# Mutating a minibinder against an arsenate reductase-like protein

The target is an arsenate reductase-like glutaredoxin family protein from Negativicoccus succinicivorans. Its binding site spans strands, loops and a neighbouring helical patch.

Target sequence: MIQIIGTKKNRATQHALRFFKERRITFQWRDLTEKGLSRGELENIRSRLKTLPLDRESKAFRAAVRPGESFDPLTLALQEPLVLELPIVRTKTQVASGMAPERWQEMAREEAK

Starting binder, 84 residues: SPGETPREILRRVLREIREFRKGPASAAEVRRFAASLMEQVERAARRIGPASLMTIFWALIDVFNSGNPAYLEDVEDAIEKHLQ

Computed backbone of the complex, before any changes:
């Protein structure tokens, strides 16, 4: 089972949606402009990737974090999920962030089993 | 009928979660509990379609992966929303 988390305007998210649609792989779509992420969802992402994948160059990150300001990544992503490197693509056992077509291929193979 | 309906399964799962949350649990116990519930939710999904229960299933995956019983609240919320 695949979950794709991102926004419709994010180019890497568009690529992930197309990748799985073209392969006729069922997935849950989560639009971060409609519904954010729970603490449990963020903890899972962080655990699998060993860090929360932040896009420090994004408009959302720059708007949320002033230069030199300390912050807690989990609290920040709870309040403003658009700071994450998008898309987030998940299986039961794997998580990928950003433009990661090789990881998506591995995930597609896992789902086929 | 020879089994529970999908709604009866989800109501029982909700009661099991509430009972489980009354006491302390190790991460290993939480993971085993979440796996057991995923099996029950899959059984319900077989009757009404897997897309119908995806939100509940993903909430259970998050509990399973974290071993954190506090995130069972997200599973309860998802089930309650489905049953409304």
């Amino acid at each position: 089972m695949i979950q794709i988390i991102g926004t419709k305007k994010n180019r890497a998210t568009q690529h992930a949606l197309r990748f799985f649609k073209e392969r006729r792989i069922t997935f849950q779509w989560r639009d971060l402009t409609e519904k954010g992420l729970s603490r449990g969802e963020l903890e899972n992402i962080r655990s699998r990737l060993k860090t929360l994948p932040l896009d420090r160059e994004s408009k959302a990150f720059r708007a949320a974090v002033r230069p030199g300001e300390s912050f807690d990544p989990l609290t920040l992503a709870l309040q403003e999920p658009l700071v994450l490197e998008l898309p987030i693509v998940r299986t039961k056992t794997q998580v990928a962030s950003g433009m990661a077509p090789e990881r998506w291929q591995e995930m597609a193979r896992e789902e086929a089993k | 009928s020879p089994g529970e309906t999908p709604r009866e399964i989800l109501r029982r799962v909700l009661r099991e979660i509430r009972e489980f949350r009354k006491g302390p649990a190790s991460a290993a116990e939480v993971r085993r509990f979440a796996a057991s519930l995923m099996e029950q939710v899959e059984r319900a999904a077989r009757r009404i379609g897997p897309a119908s229960l995806m939100t509940i299933f993903w909430a259970l995956i998050d509990v399973f992966n974290s071993g954190n019983p506090a995130y069972l609240e997200d599973v309860e919320d998802a089930i309650e929303k489905h049953l409304q």

The target's strands and loops present M1, I2, Q3, F27, Q28, R90, T91 and K92, while the largely polar helical patch runs from R39 to R48. The binder meets them mainly with helices 3 and 4.

All structures and outcomes here are computed, and none is measured experimentally. Each design makes one mutation in the incumbent, the best binder so far.

## Design 1: N65V

Binder N65, on helix 3, only grazes target N44, R48 and K92. What does valine do here?

Prediction: Computed binding goes up sharply, and this design becomes the incumbent. V65 rests against target N44, which also gains a hydrogen bond from binder D62. A compact, nonpolar side chain probably fits better here.

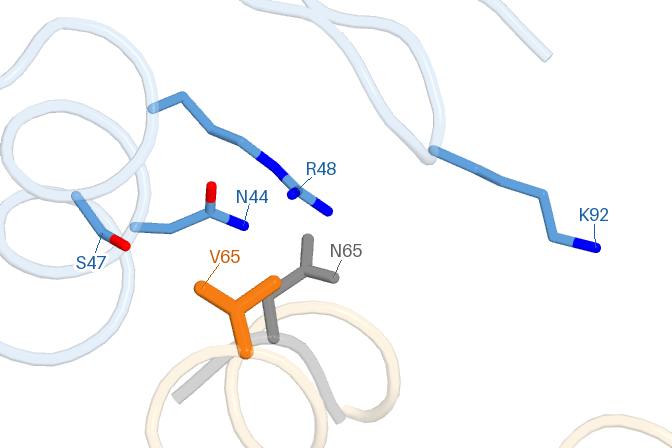
N65V beside target N44, S47, R48 and K92, with the old side chain gray, the new one orange and target residues blue. Only one of the repeated predictions is pictured each time, with dashes for its possible hydrogen bonds; the text follows the consensus of the predictions, so the two can differ.

## Design 2: A45I

On helix 2, binder A45 has no lasting target contact. Does a larger isoleucine matter?

Prediction: Predicted binding is essentially unchanged, so the incumbent stays. Binder I45 and E42 now touch target M1, and binder M38 meets target K92, apparently to little effect.

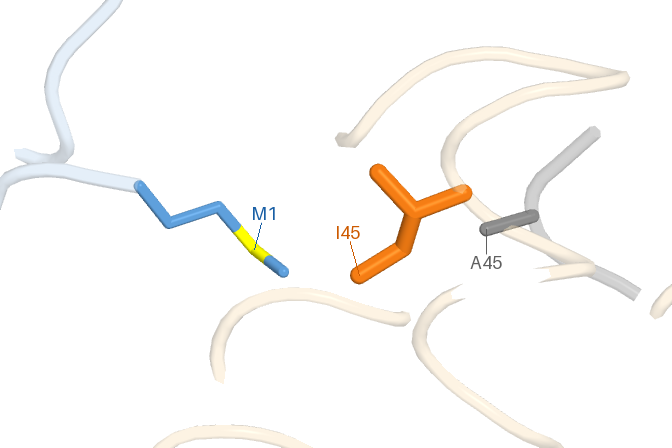
A45I with target M1.

## Design 3: M54V

Binder M54, on helix 3, lies against target M1 and Q28. How does valine compare?

Prediction: The mutation is expected to reduce affinity greatly, and M54 stays. The binder cannot be placed reliably. Valine may be too short to span those target residues.

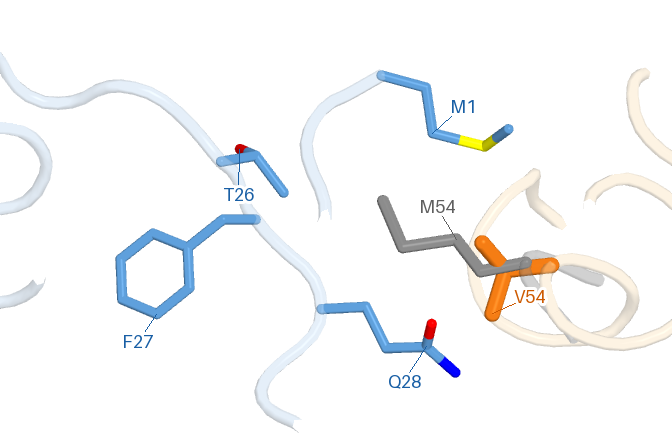
M54V with target M1, T26, F27 and Q28.

## Design 4: V65M

Binder V65 sits against target N44. What happens with the longer methionine?

Prediction: The modelled interface deteriorates severely, so valine remains. No dependable binding arrangement emerges, suggesting that nonpolar character is not enough and size also matters.

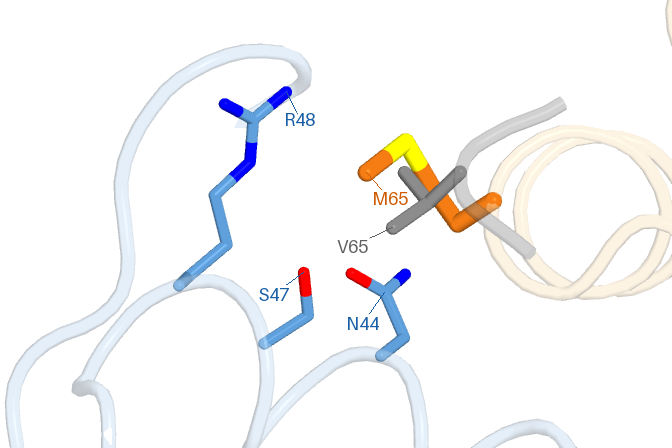
V65M with target N44, S47 and R48.

## Design 5: F57V

The ring of binder F57, on helix 3, contacts target M1. What if valine replaces it?

Prediction: The mutation is predicted to boost binding and is carried forward. V57 still touches target M1, so the ring seems dispensable, though the contacts do not explain the gain.

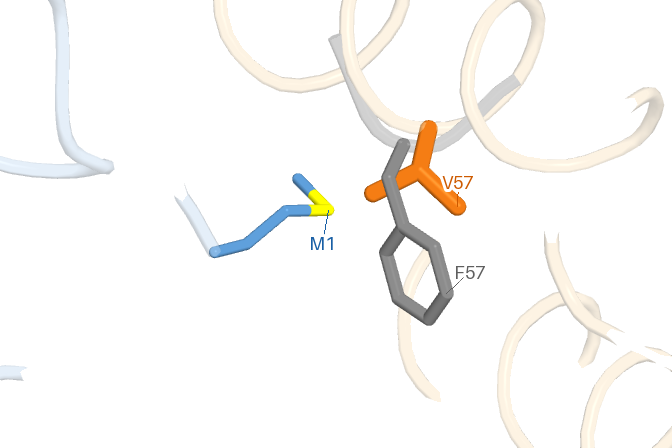
F57V with target M1.

## Design 6: I61H

Binder I61, on helix 3, leans on target K92. How does a polar histidine fare?

Prediction: Computed binding goes down, and I61 stays. H61 keeps the contact and adds a hydrogen bond to the backbone of target K92, which may not repay the cost of taking a polar group out of water.

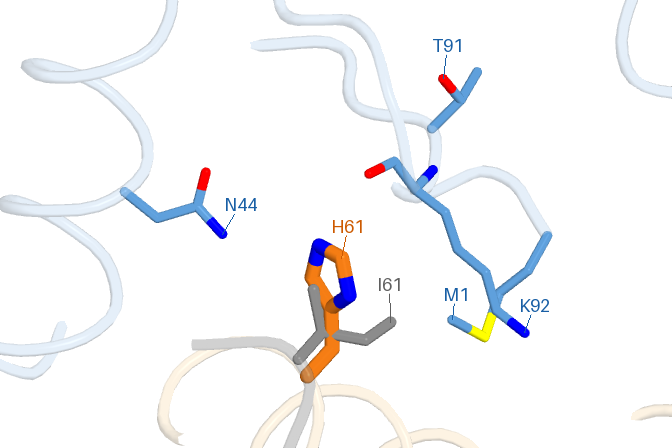
I61H with target M1, N44, T91 and K92.

## Design 7: V65K

What if binder V65, next to target N44, becomes a positively charged lysine?

Prediction: Predicted binding is greatly reduced, and the incumbent stands. The binder's placement is uncertain. Lysine's length, or its charge near target R48 and K92, could be responsible.

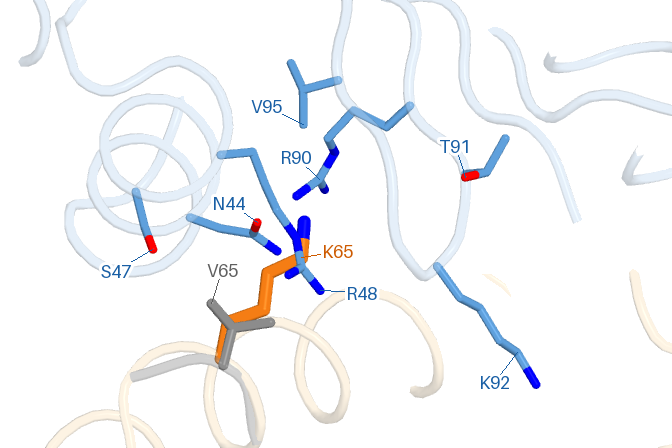
V65K, laid onto the incumbent's pose, with target residues including N44, R48 and K92.

## Design 8: V65H

Binder V65 offers target N44 only a small hydrocarbon surface. What does a histidine ring change?

Prediction: Computed binding falls steeply, so V65 is kept. H65 touches target N44, S47 and R48 and hydrogen-bonds to S47. These added contacts do not explain the loss, although the ring may be too bulky.

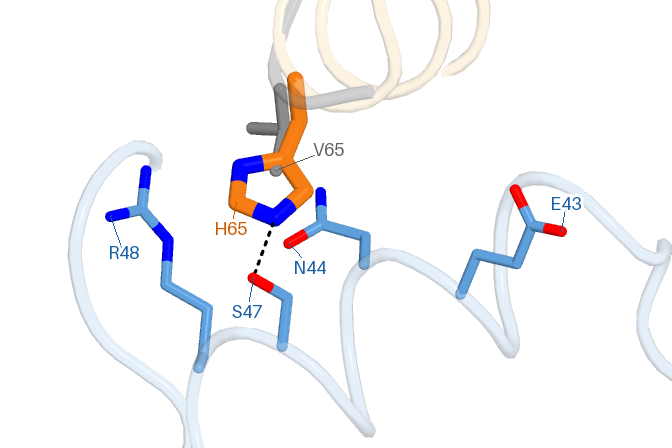
V65H with target E43, N44, S47 and R48.

## Design 9: D74E

Binder D74, on helix 4, just brushes target S38. What follows from lengthening it to glutamate?

Prediction: The mutation is predicted to diminish binding and is dropped. E74 hydrogen-bonds to target S38 and the backbone of target G40. However, binder Y71 loses its hydrogen bond to target E43, and binder K81 comes near the similarly charged target K35. These costs plausibly outweigh the gains.

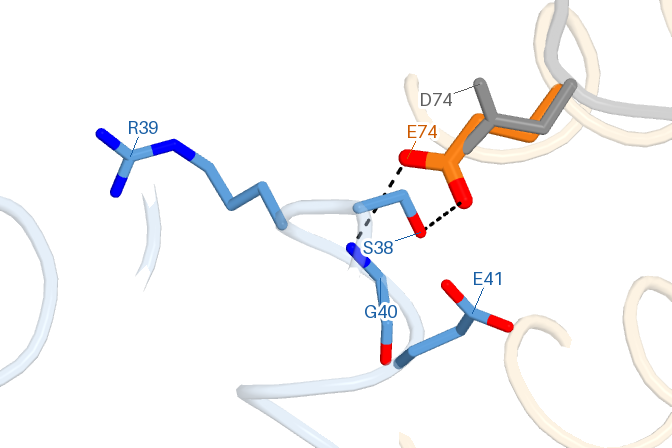
D74E with target S38, R39, G40 and E41.

## Design 10: I61Q

Binder I61 lies along target K92. How does a flexible, polar glutamine compare?

Prediction: The modelled interface deteriorates, and isoleucine remains. Like histidine, Q61 touches target K92 and hydrogen-bonds to its backbone. Both results suggest that nonpolar packing is worth more here than that bond.

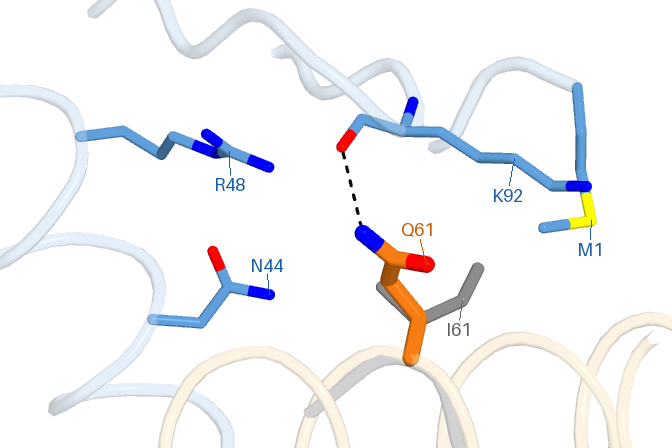
I61Q with target M1, N44, R48 and K92.

## Design 11: E42L

In the incumbent, binder E42 on helix 2 forms a salt bridge with target K92. What does an uncharged leucine do?

Prediction: Expected affinity drops markedly, so E42 stays. The complex has no trustworthy geometry. Leucine cannot form the salt bridge, which is the likely cause.

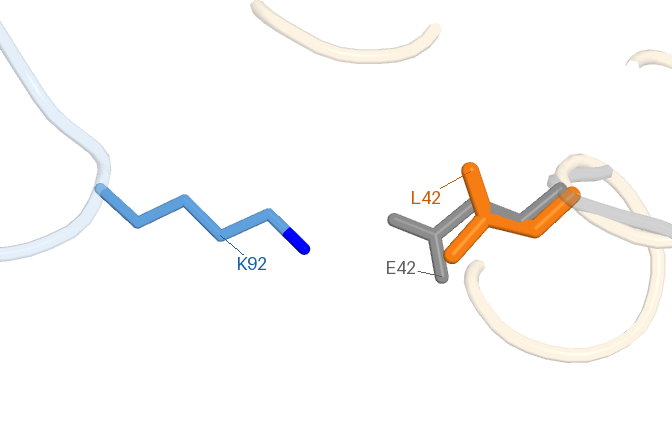
E42L, laid onto the incumbent's pose, with target K92.

## Design 12: W58F

Binder W58, on helix 3, nestles among target M1, I2, Q3, R90 and T91. What happens with the smaller phenylalanine?

Prediction: Predicted binding is improved, making this the incumbent. F58 touches the same residues, and binder M54 picks up contact with target F27. The smaller ring may let the helix settle more snugly.

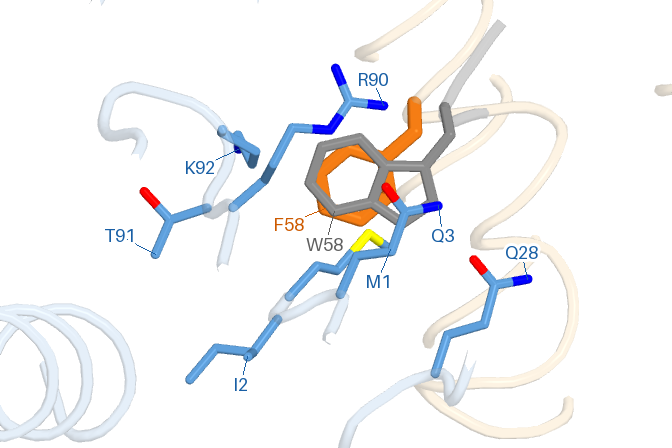
W58F with target residues including M1, I2, Q3, R90 and T91.

## Design 13: F58L

Binder F58 covers target M1, I2, Q3, R90 and T91. What if it shrinks again, to leucine?

Prediction: Computed binding goes down sharply, and F58 is retained. No convincing bound position is found. This surface probably needs a flat aromatic ring, which phenylalanine and tryptophan both supply.

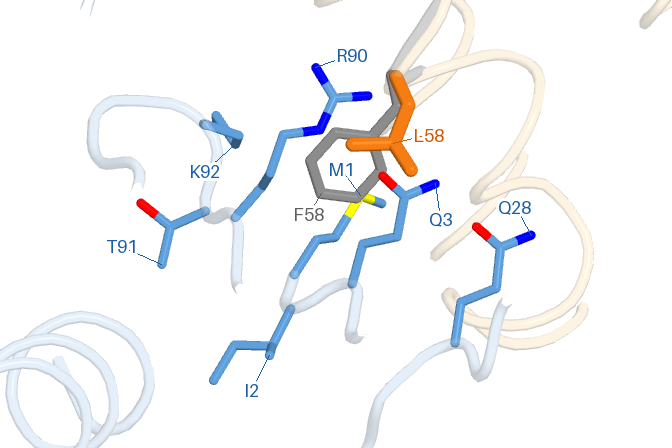
F58L, laid onto the incumbent's pose, with target residues including M1, I2, Q3, R90 and T91.

## Design 14: A45G

Binder A45 now makes marginal contact with target M1. Does removing its methyl group matter?

Prediction: Computed binding stays about level, and alanine remains. G45 has no persistent target contact, while binder L53 meets target M1. As with isoleucine, position 45 appears to contribute little.

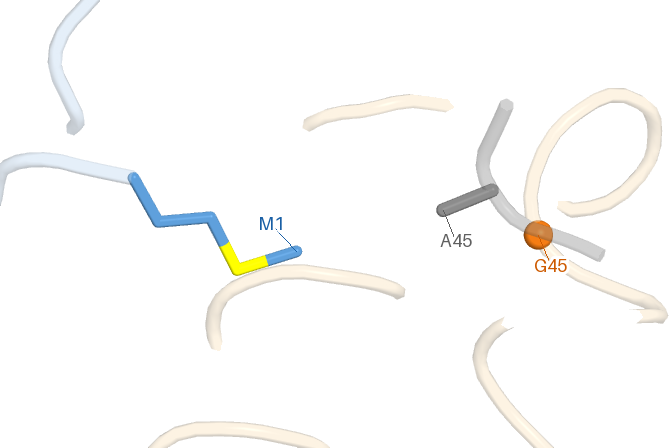
A45G with target M1.

## Design 15: V65E

Binder V65 contacts target N44, with target R48 nearby. How does a negatively charged glutamate fare?

Prediction: The mutation is expected to reduce affinity greatly and is set aside. E65 forms a salt bridge with target R48, but binder D62 loses its hydrogen bond to target N44. A larger or more polar residue again seems to fit less well than valine.

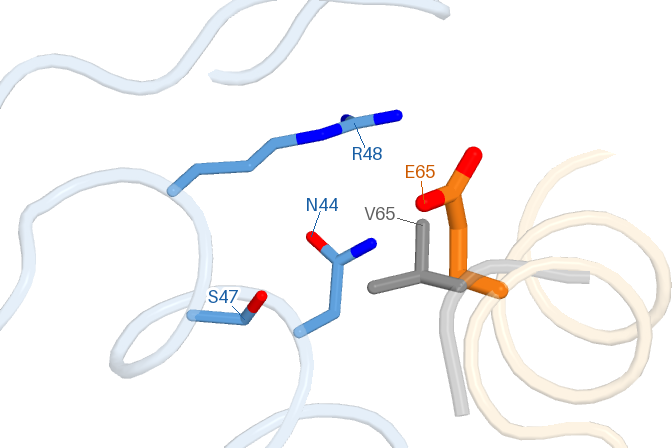
V65E with target N44, S47 and R48.

## Design 16: Y71D

Binder Y71, on helix 4, lies across target R39, G40 and E43 and hydrogen-bonds to E43. What does aspartate do here?

Prediction: The modelled interface deteriorates badly, so Y71 stays. The binder's position is too uncertain to assign contacts. Aspartate presumably forfeits the ring's packing and may repel target E43.

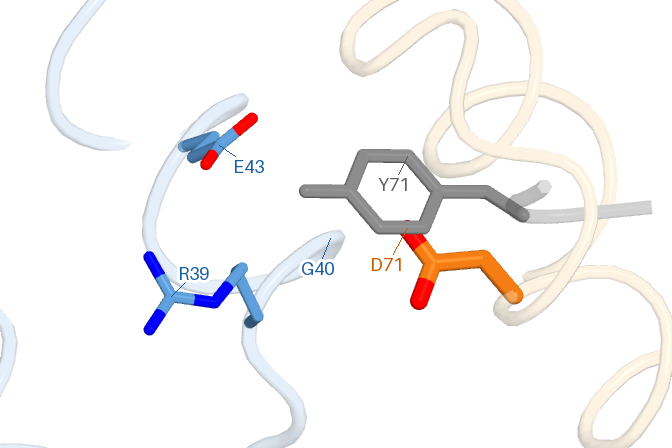
Y71D with target R39, G40 and E43.

## What the target wants from a binder

The best overall is design 12, N65V + F57V + W58F, with predicted binding far better than the start's.

Final sequence: SPGETPREILRRVLREIREFRKGPASAAEVRRFAASLMEQVERAARRIGPASLMTIVFALIDVFVSGNPAYLEDVEDAIEKHLQ

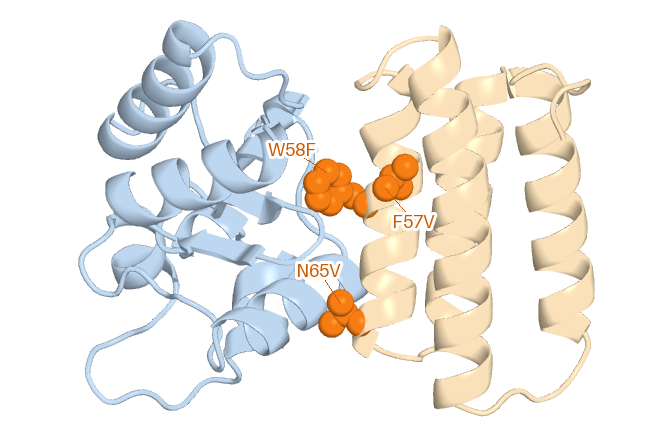
The final complex, with the target pale blue, the binder pale orange and side chains that differ from the start as orange spheres.

Against the target's strands and loops, the predictions favor a nonpolar face on binder helix 3: a long methionine at 54, valine over phenylalanine at 57, an aromatic ring at 58, preferably phenylalanine, and isoleucine at 61. They also favor an acidic binder E42 opposite target K92.

Against the helical patch, they favor a compact valine at 65 and tyrosine at 71, with aspartate over glutamate at 74. Binder T55 hydrogen-bonds to target Q28, and binder D62 pairs with target N44 and R90, though neither position is tested by mutation. Binder position 45 tolerates both glycine and isoleucine.

The predictions argue against shortening binder M54, removing the ring at 58 or 71, losing the charge at 42, polar residues at 61, and larger or charged residues at 65. An added hydrogen bond or salt bridge does not by itself improve computed binding.